# Side-chain substitutions in a minibinder against a bacterial DUF35 protein

The binder covers a stretch of β-strands and neighbouring loops on a bacterial DUF35 domain-containing protein. This surface combines hydrophobic side chains, exposed backbone groups and several arginines. The binder is a helical protein of 85 residues.

Target sequence: MSEVRIGSLSPEAYFSEALRAGRLEVQMCRSCGLSFFFPRTHCTHCRSQEYAWRPMRTGATLYSYSEIPATPQAPARNVILADMDEGFRMMSTLLDEGELRIGMRLTARPDPQRARVVFGPEAP

Starting binder sequence: QLSEKEILEMIDYIIDNFVKNLLKQGKKLKSKKSLKKIKKYKKKIKKYYKKHKKFFGGDVEDIYTSGKNQEFQDLFIKLRDEVFN

This is the structural model for those sequences.
Amino acid sequence: MSEVRIGSLSPEAYFSEALRAGRLEVQMCRSCGLSFFFPRTHCTHCRSQEYAWRPMRTGATLYSYSEIPATPQAPARNVILADMDEGFRMMSTLLDEGELRIGMRLTARPDPQRARVVFGPEAP
Amino acid sequence: QLSEKEILEMIDYIIDNFVKNLLKQGKKLKSKKSLKKIKKYKKKIKKYYKKHKKFFGGDVEDIYTSGKNQEFQDLFIKLRDEVFN
């Protein structure tokens, strides 16, 4: 197992390595207090370079979707746009759900194996 | 594993289904200009993919899962925001 120097990583690399470790984190601007996404060096709201990483709020609302039918080469899948409680939108996929309805509540979670964010239905 | 042509067709399919599903849920297009904007965004997204396709690798899910390809994904987000109320 290789040691990773978290403190020296670019924002993109830090985000990916956190996902590999099972953590979903977000940058929060110290100057304006807003979170921002995609991982970067400057706040998208006020352009400050002063930020901190913290756990991302994982609640989200299904904003839009497209269902991709199965082919002989691949199973059926979907593409979603999620409106995050954090205040930004993400594009990804929703797992473990039979029917999609715009407005349904979702939970974001890390997929450590592929270093990506995926979504599931909100817990009952 | 998918060819460029197959991926470009998939992009059209994804966008058409985003639009179809929003309409089925009762969302309204902002204006008649929305149809023209959909066509413009289809062209933009496909052009971006063709220009940068070597960075998408062989797994088609990488083009639409969060954590990578943020400029590409932002085009889909902007399309939704500009076309529907």
């Amino acid at each position: 197992m290789s040691e990773v120097r978290i403190g020296s990583l670019s924002p993109e690399a830090y985000f990916s390595e956190a996902l590999r470790a099972g953590r979903l984190e977000v940058q929060m601007c110290r100057s304006c207090g807003l979170s921002f996404f995609f991982p970067r060096t400057h706040c998208t709201h006020c352009r400050s370079q002063e930020y901190a990483w913290r756990p991302m709020r994982t609640g989200a609302t299904l904003y839009s979707y497209s269902e991709i039918p199965a082919t002989p080469q691949a199973p059926a899948r979907n593409v979603i746009l999620a409106d995050m409680d954090e205040g930004f939108r993400m594009m990804s996929t929703l797992l473990d759900e039979g029917e999609l309805r715009i407005g349904m509540r979702l939970t974001a979670r890390p997929d450590p194996q592929r270093a990506r964010v995926v979504f599931g239905p909100e817990a009952p | 594993q998918l060819s460029e042509k197959e991926i470009l067709e998939m992009i059209d399919y994804i966008i058409d289904n985003f639009v179809k599903n929003l309409l089925k849920q009762g969302k309204k297009l902002k204006s008649k200009k929305s149809l023209k904007k959909i066509k413009k965004y289809k062209k933009k997204i496909k052009k971006y993919y063709k220009k940068h396709k070597k960075f998408f690798g062989g797994d088609v899910e990488d083009i639409y899962t969060s954590g990578k390809n943020q400029e590409f994904q932002d085009l889909f987000i902007k399309l939704r925001d500009e076309v529907f109320n």

At the start, binder helix 1 lies along target residues S64 to P69. Helix 3 faces target V79, M91 and a cluster of arginines, while helix 4 runs from target F38 to Y63 and R89.

Nothing here has been assayed: all structures and effects on binding are a model's predictions. Each variant is compared with the parent sequence, the best binder up to that point, and only a superior variant passes its mutations on.

## Y13F + Q70P

The variant Y13F + Q70P is level with the parent sequence by the score. In helix 1, Y13 rests against target P69, and phenylalanine keeps that contact while adding target I68. In helix 4, proline meets target F38 just as glutamine does. Both positions keep their original partners, which may be why little changes.

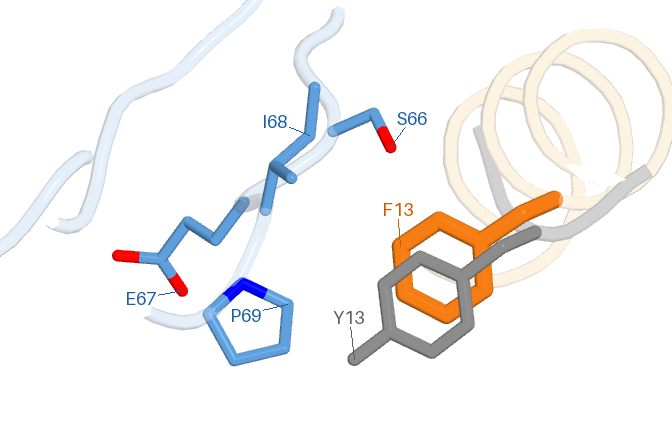
Y13F beside target I68 and P69, with the old side chain in gray, the new one in orange and target residues in blue. Here and below, any dashes link polar atoms that lie close in one sampled model; the discussion ignores those that don't recur across predictions.

## T65Q

T65Q is superior by the score and enters the parent sequence. In the loop after helix 3, threonine lies against target R116, whereas glutamine only grazes target R114. Nearby, binder D59 gains a salt bridge to target R77 and binder S66 a hydrogen bond to the backbone of target V117, although binder E61 loses its salt bridge to target R116. The glutamine's own contacts do not explain the gain, which may come from an adjustment of the surrounding residues.

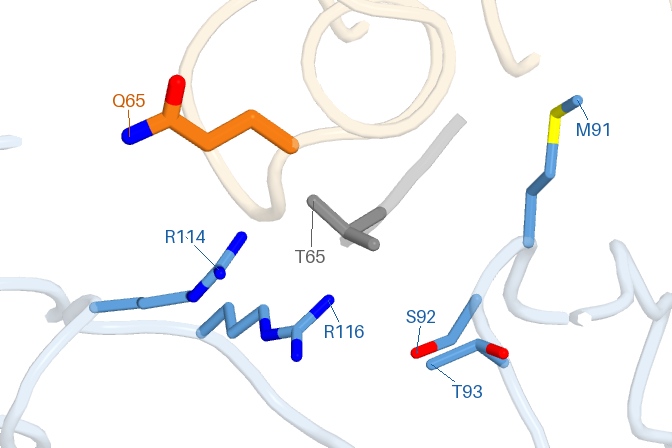
T65Q with target S92, T93, R114 and R116.

## M10Q + F18D

Together, M10Q + F18D give a variant that is inferior by the score. Both lie in helix 1. Glutamine retains little of the methionine's contact with target I68. The F18 ring spreads over target S64, Y65, S66, V79 and L81; aspartate hydrogen-bonds to S64 and the Y65 backbone but leaves V79 and L81. A charge probably suits this hydrophobic patch poorly, though either mutation could contribute to the loss.

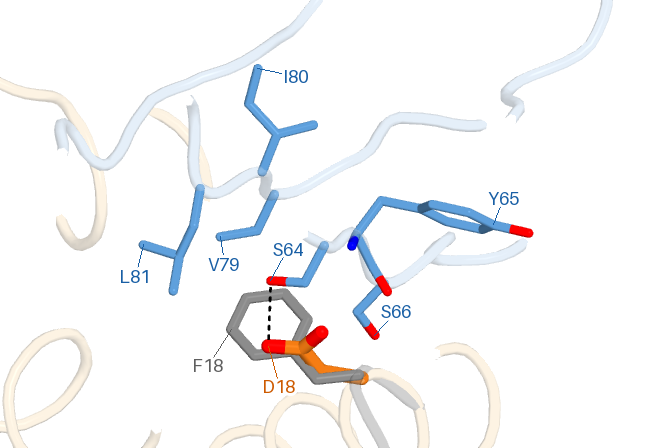
F18D among target S64, Y65, V79 and L81.

## Y64F + Q70F

By the score, Y64F + Q70F is superior, and both mutations are carried forward. In helix 3, F64 keeps the tyrosine's contacts with target V79 and M91 but gives up S92 and T93. Binder Q70 touches target F38 and hydrogen-bonds to target R40, whereas F70 nestles among target E12, F15, F37, F38 and P39. Adding a ring to this aromatic cluster is a plausible source of the gain, but the pair does not separate the two effects.

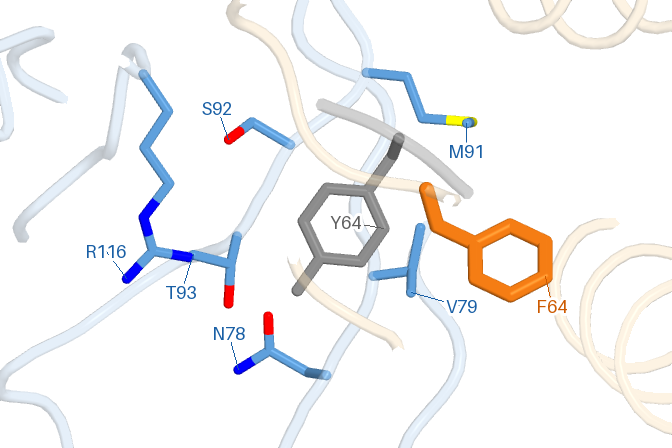
Y64F near target V79, M91, S92 and T93.

## N17Y + F18I

The helix 1 pair N17Y + F18I is far inferior by the score. N17 touches only target S66, while tyrosine also reaches target Y65 and hydrogen-bonds to E67. Isoleucine at position 18 retains target Y65, L81 and a backbone hydrogen bond to S64, but loses the ring's packing against S64, S66, V79 and I80. A branched side chain seems unable to cover the same area, although the bulky tyrosine may share the blame.

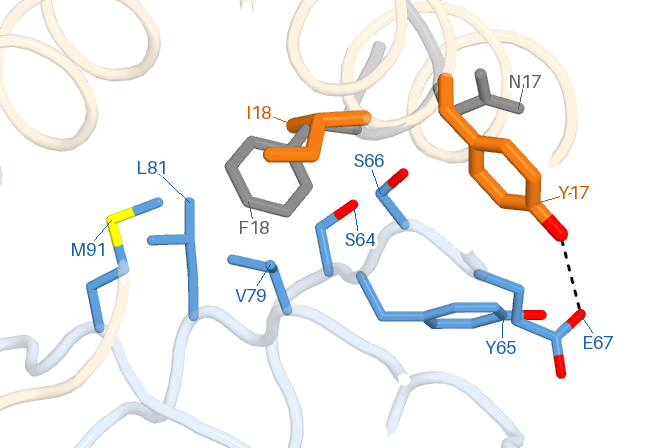
N17Y + F18I with target S64 to E67, V79 and L81.

## R80K

R80K leaves the score essentially unchanged. In helix 4, arginine lies against target Y63 and forms a salt bridge with target D83, but also sits close to the like charge of target R89. Lysine rests on target Y63 and L81, with neither charged contact. The loss of an attraction may offset the easing of a repulsion.

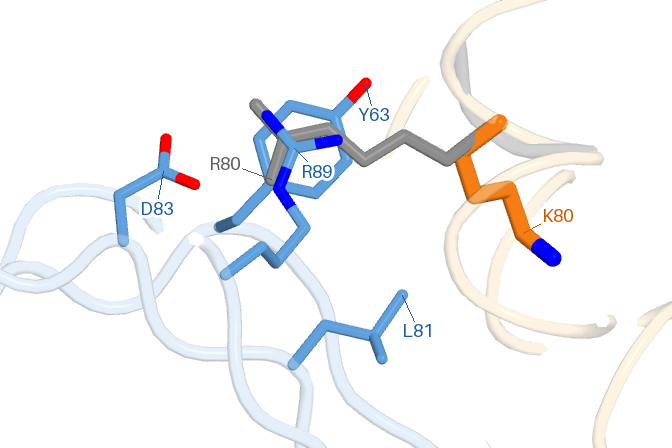
R80K with target Y63, L81, D83 and R89.

## Q65T + F76V

Combining Q65T + F76V produces an inferior variant by the score. In the current parent sequence, Q65 touches target S92 and T93 and hydrogen-bonds to target R116 and the N78 backbone. Threonine keeps all but the bond to N78. In helix 4, valine still reaches target M91, though it offers less surface than phenylalanine. The result agrees with the earlier preference for glutamine over threonine, but the valine's share is unknown.

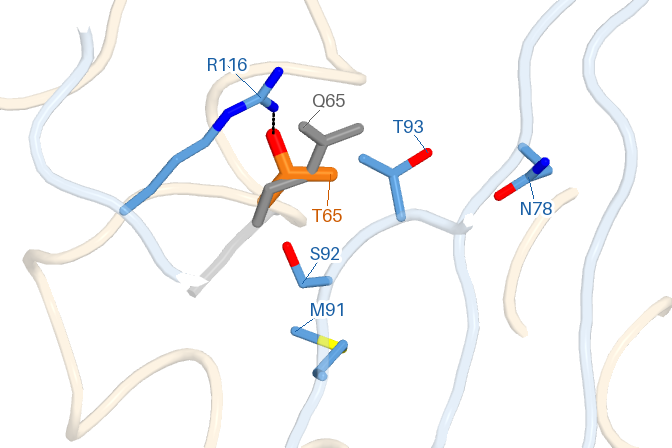
Q65T beside target N78, S92, T93 and R116.

## Q65H

With Q65H, the score is about that of the parent sequence. Histidine reproduces the glutamine's hydrogen bonds to target R116 and the N78 backbone, along with its packing against S92 and T93. Both side chains can donate and accept hydrogen bonds, so the exchange is chemically conservative.

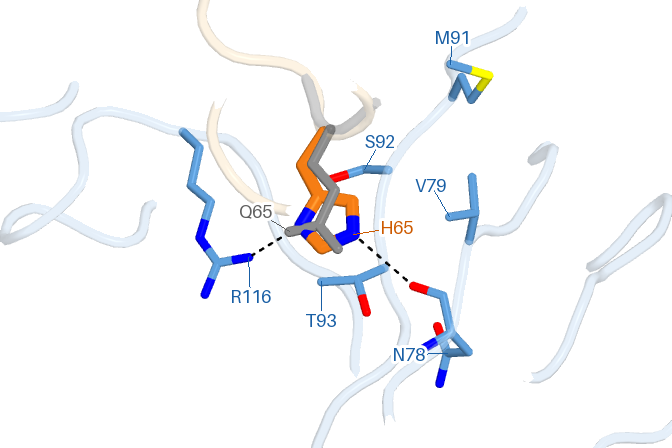
Q65H with target N78, S92, T93 and R116.

## N21T

N21T, in helix 1, is inferior by the score. Like asparagine, threonine touches target Y65 and hydrogen-bonds to its backbone, and it adds a contact with target I102. However, binder L22 loses I102, and binder R80 loses target D83 and R89. Similar losses occur in neutral variants, so the contacts give no clear explanation. Threonine's branched shape may fit this site less comfortably.

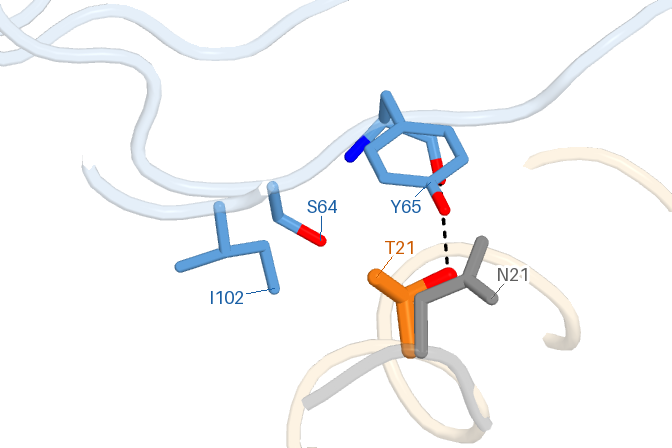
N21T near target S64, Y65 and I102.

## F70N

The score places F70N as inferior to the parent sequence. Asparagine keeps only target F38, giving up the ring's contacts with target E12, F15, F37 and P39. This single mutation shows that position 70 matters in its own right, probably because a small polar side chain leaves the aromatic cluster unfilled.

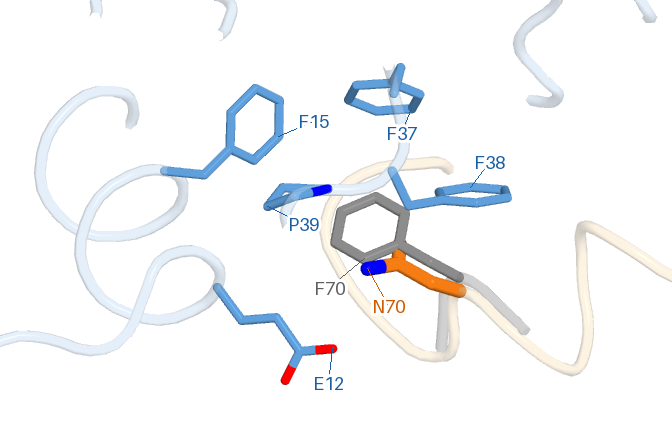
F70N facing target E12, F15, F37, F38 and P39.

## F70I

F70I is also inferior by the score. Isoleucine is hydrophobic, yet of the phenylalanine's partners it too reaches only target F38. Binder K68 additionally comes near the like charge of target R20. Hydrophobicity alone appears insufficient here, and the reach and flat face of a ring are probably what the site favors.

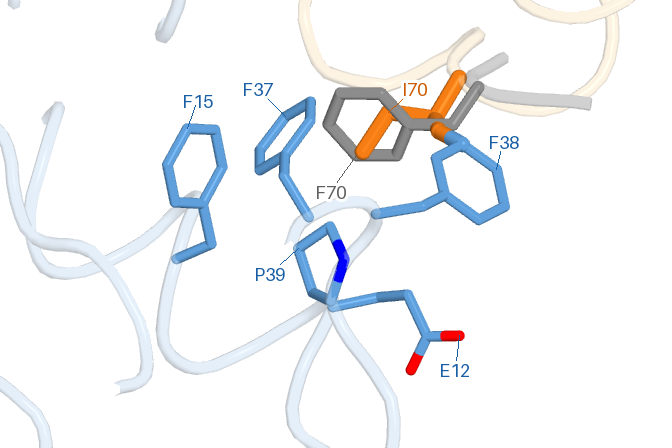
F70I facing target E12, F15, F37, F38 and P39.

## E61P

Introducing E61P into helix 3 gives an inferior score. Glutamate forms a salt bridge with target R77 and lies against target R114. Proline touches R77 but cannot pair with its charge, and neighbouring binder V60 loses target I68 and R77. The cost may reflect both the missing acid and proline's constraint on the backbone.

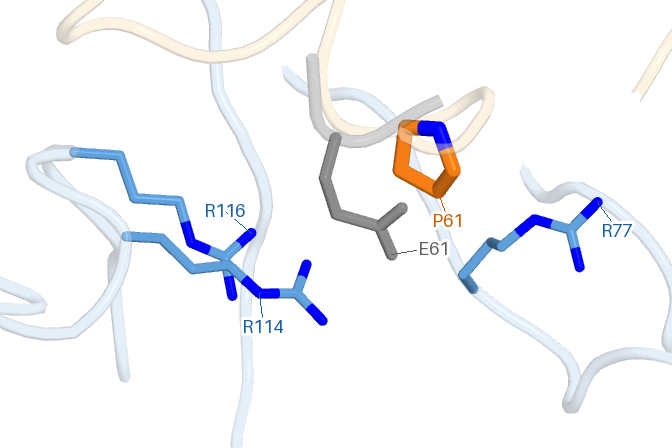
E61P with target R77, R114 and R116.

## Q65V

Q65V is on a par with the parent sequence by the score. Valine stays against target S92 and T93 but lacks the glutamine's hydrogen bonds to target N78 and R116, so those bonds seem dispensable. Valine is also about the size of threonine, and the contacts do not explain why it matches glutamine when threonine falls short.

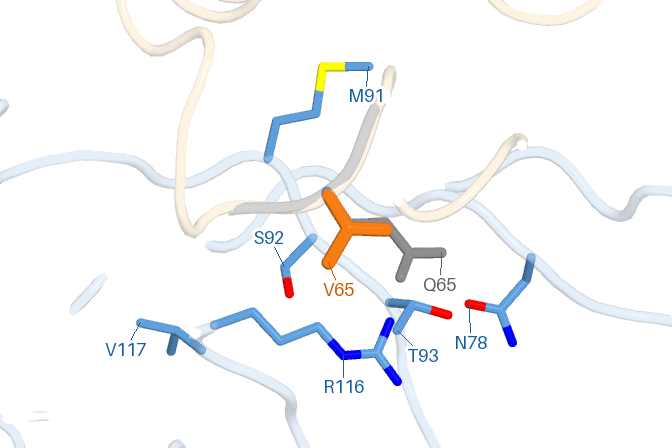
Q65V beside target N78, S92, T93 and R116.

## D81G

D81G makes no appreciable difference to the score. In helix 4, aspartate forms a salt bridge with target R89, whereas glycine merely brushes target Y63. Elsewhere, binder N17 and R80 gain hydrogen bonds as binder F18 and L22 lose some contacts. These shifts may cancel, or the salt bridge may be worth little, as is common for ion pairs exposed to water.

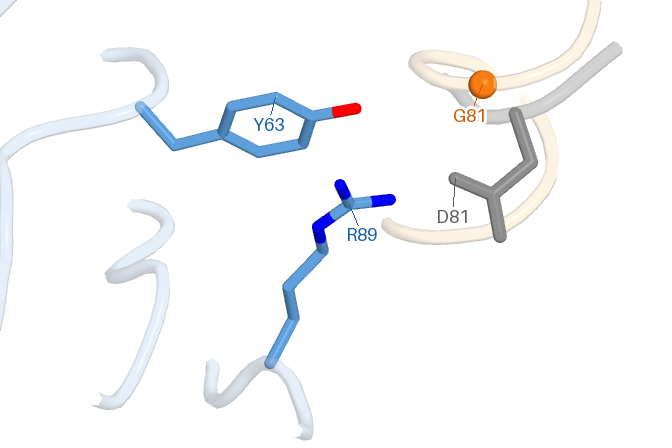
D81G with target Y63 and R89.

## S66W

The loop mutation S66W is inferior by the score. Binder S66 makes only glancing contact with target A115 and R116, and tryptophan, despite its size, just skims R116. Binder L22 loses target I102 and binder R80 its salt bridge to target D83, but neither change clearly accounts for the result. A large ring with no surface to cover may disturb the loop.

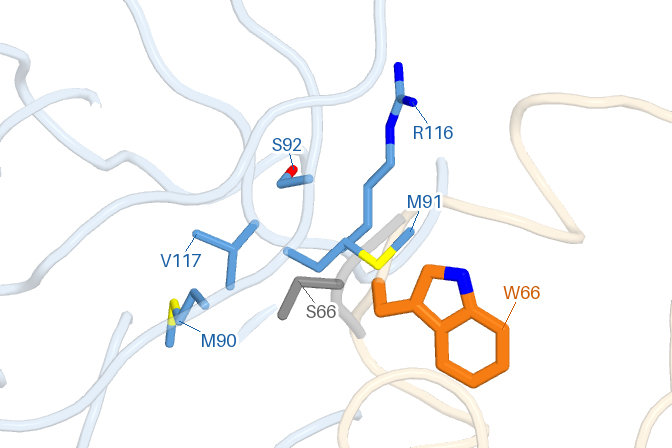
Binder S66W near target M91, S92, R116 and V117.

## R80M

R80M is superior by the score and joins the parent sequence. Methionine keeps the arginine's packing against target Y63, while shedding both the salt bridge to target D83 and the close approach to target R89. Lysine also loses those charged contacts but remains positive and brings no gain. The comparison suggests that an uncharged, hydrophobic chain better suits this site beside a tyrosine and an arginine.

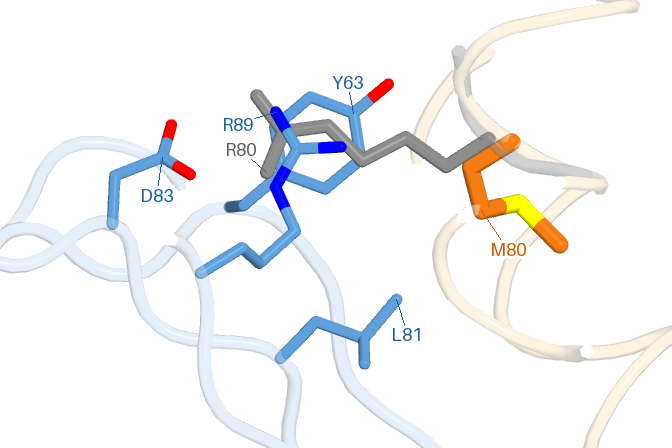
R80M with target Y63, L81, D83 and R89.

## D81S

By the score, D81S is comparable to the parent sequence. Serine replaces the salt bridge to target R89 with a marginal contact, while binder M10 picks up target I68 and binder M80 reaches target L81. As with glycine, the result suggests that an acid is not needed at position 81.

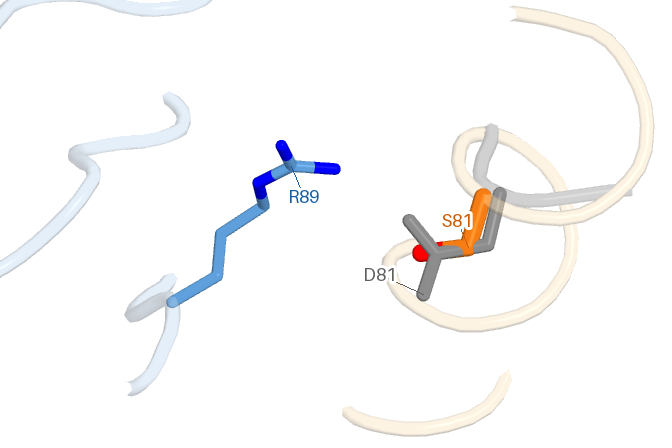
D81S beside target R89.

## F76Y

The F76Y variant scores about the same as the parent sequence. Both rings lie against target M91, and the added hydroxyl finds no hydrogen-bonding partner on the target. Binder M10 gains target I68 while binder K68 loses target E12. Either ring appears adequate for covering the methionine.

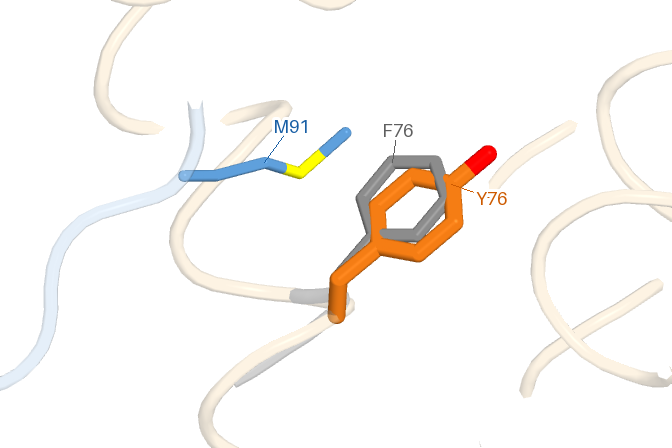
F76Y against target M91.

## F70W

F70W is roughly equivalent to the parent sequence by the score. Tryptophan meets the same target residues as phenylalanine: E12, F15, F37, F38 and P39. Binder K68 and N69 lose their contacts with target E12, and binder F18 gains target M91. Set beside asparagine and isoleucine, this result supports a preference for an aromatic ring, with no further benefit from a larger one.

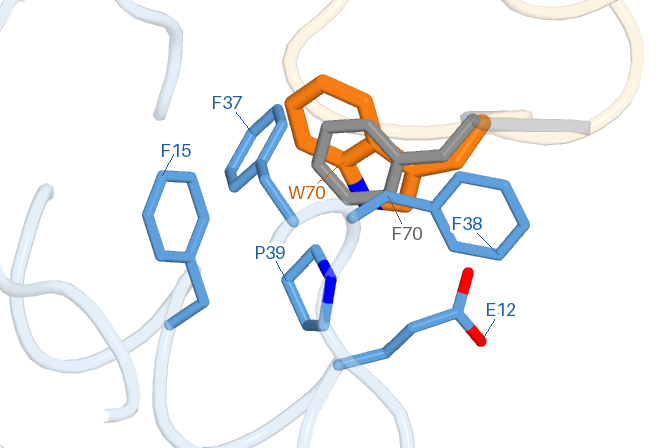
F70W among target E12, F15, F37, F38 and P39.

## Y64F + T65Q + Q70F + R80M

The best design carries Y64F + T65Q + Q70F + R80M. It is far superior to the starting binder by the score, and its interface is predicted with confidence.

Final binder sequence: QLSEKEILEMIDYIIDNFVKNLLKQGKKLKSKKSLKKIKKYKKKIKKYYKKHKKFFGGDVEDIFQSGKNFEFQDLFIKLMDEVFN

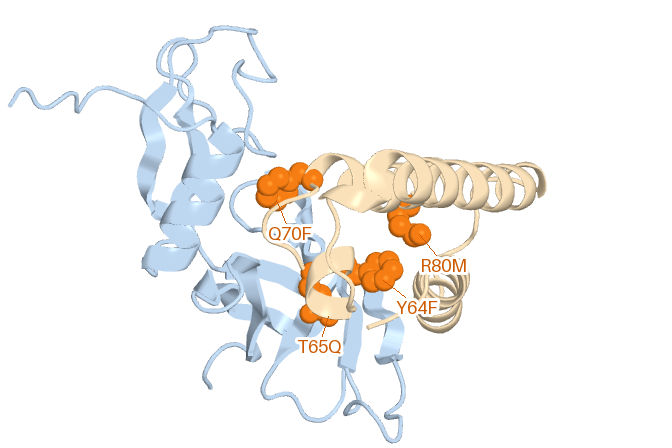
The final complex, with the target in pale blue, the binder in pale orange and the side chains that differ from the start as orange spheres.

The predictions favor a binder with aromatic anchors on the target's hydrophobic patches. The clearest case is binder position 70, where phenylalanine or tryptophan fits the cluster around target F15, F37 and F38. Binder F18 appears to anchor helix 1 over target V79 and L81, although its replacements come only in paired mutations. Binder F64 and an aromatic residue at 76 cover target M91, with less certain individual contributions.

Around these anchors, the favored binder residues are methionine at 80 against target Y63, asparagine at 21 along the target Y65 backbone, and glutamate at 61 beside target R77. Binder position 65 accepts glutamine, histidine or valine, and position 81 can do without its charge.

The predictions argue against asparagine or isoleucine at binder position 70, threonine at 21 or 65, proline at 61, tryptophan at 66, a positive charge at 80 and, probably, loss of the ring at 18.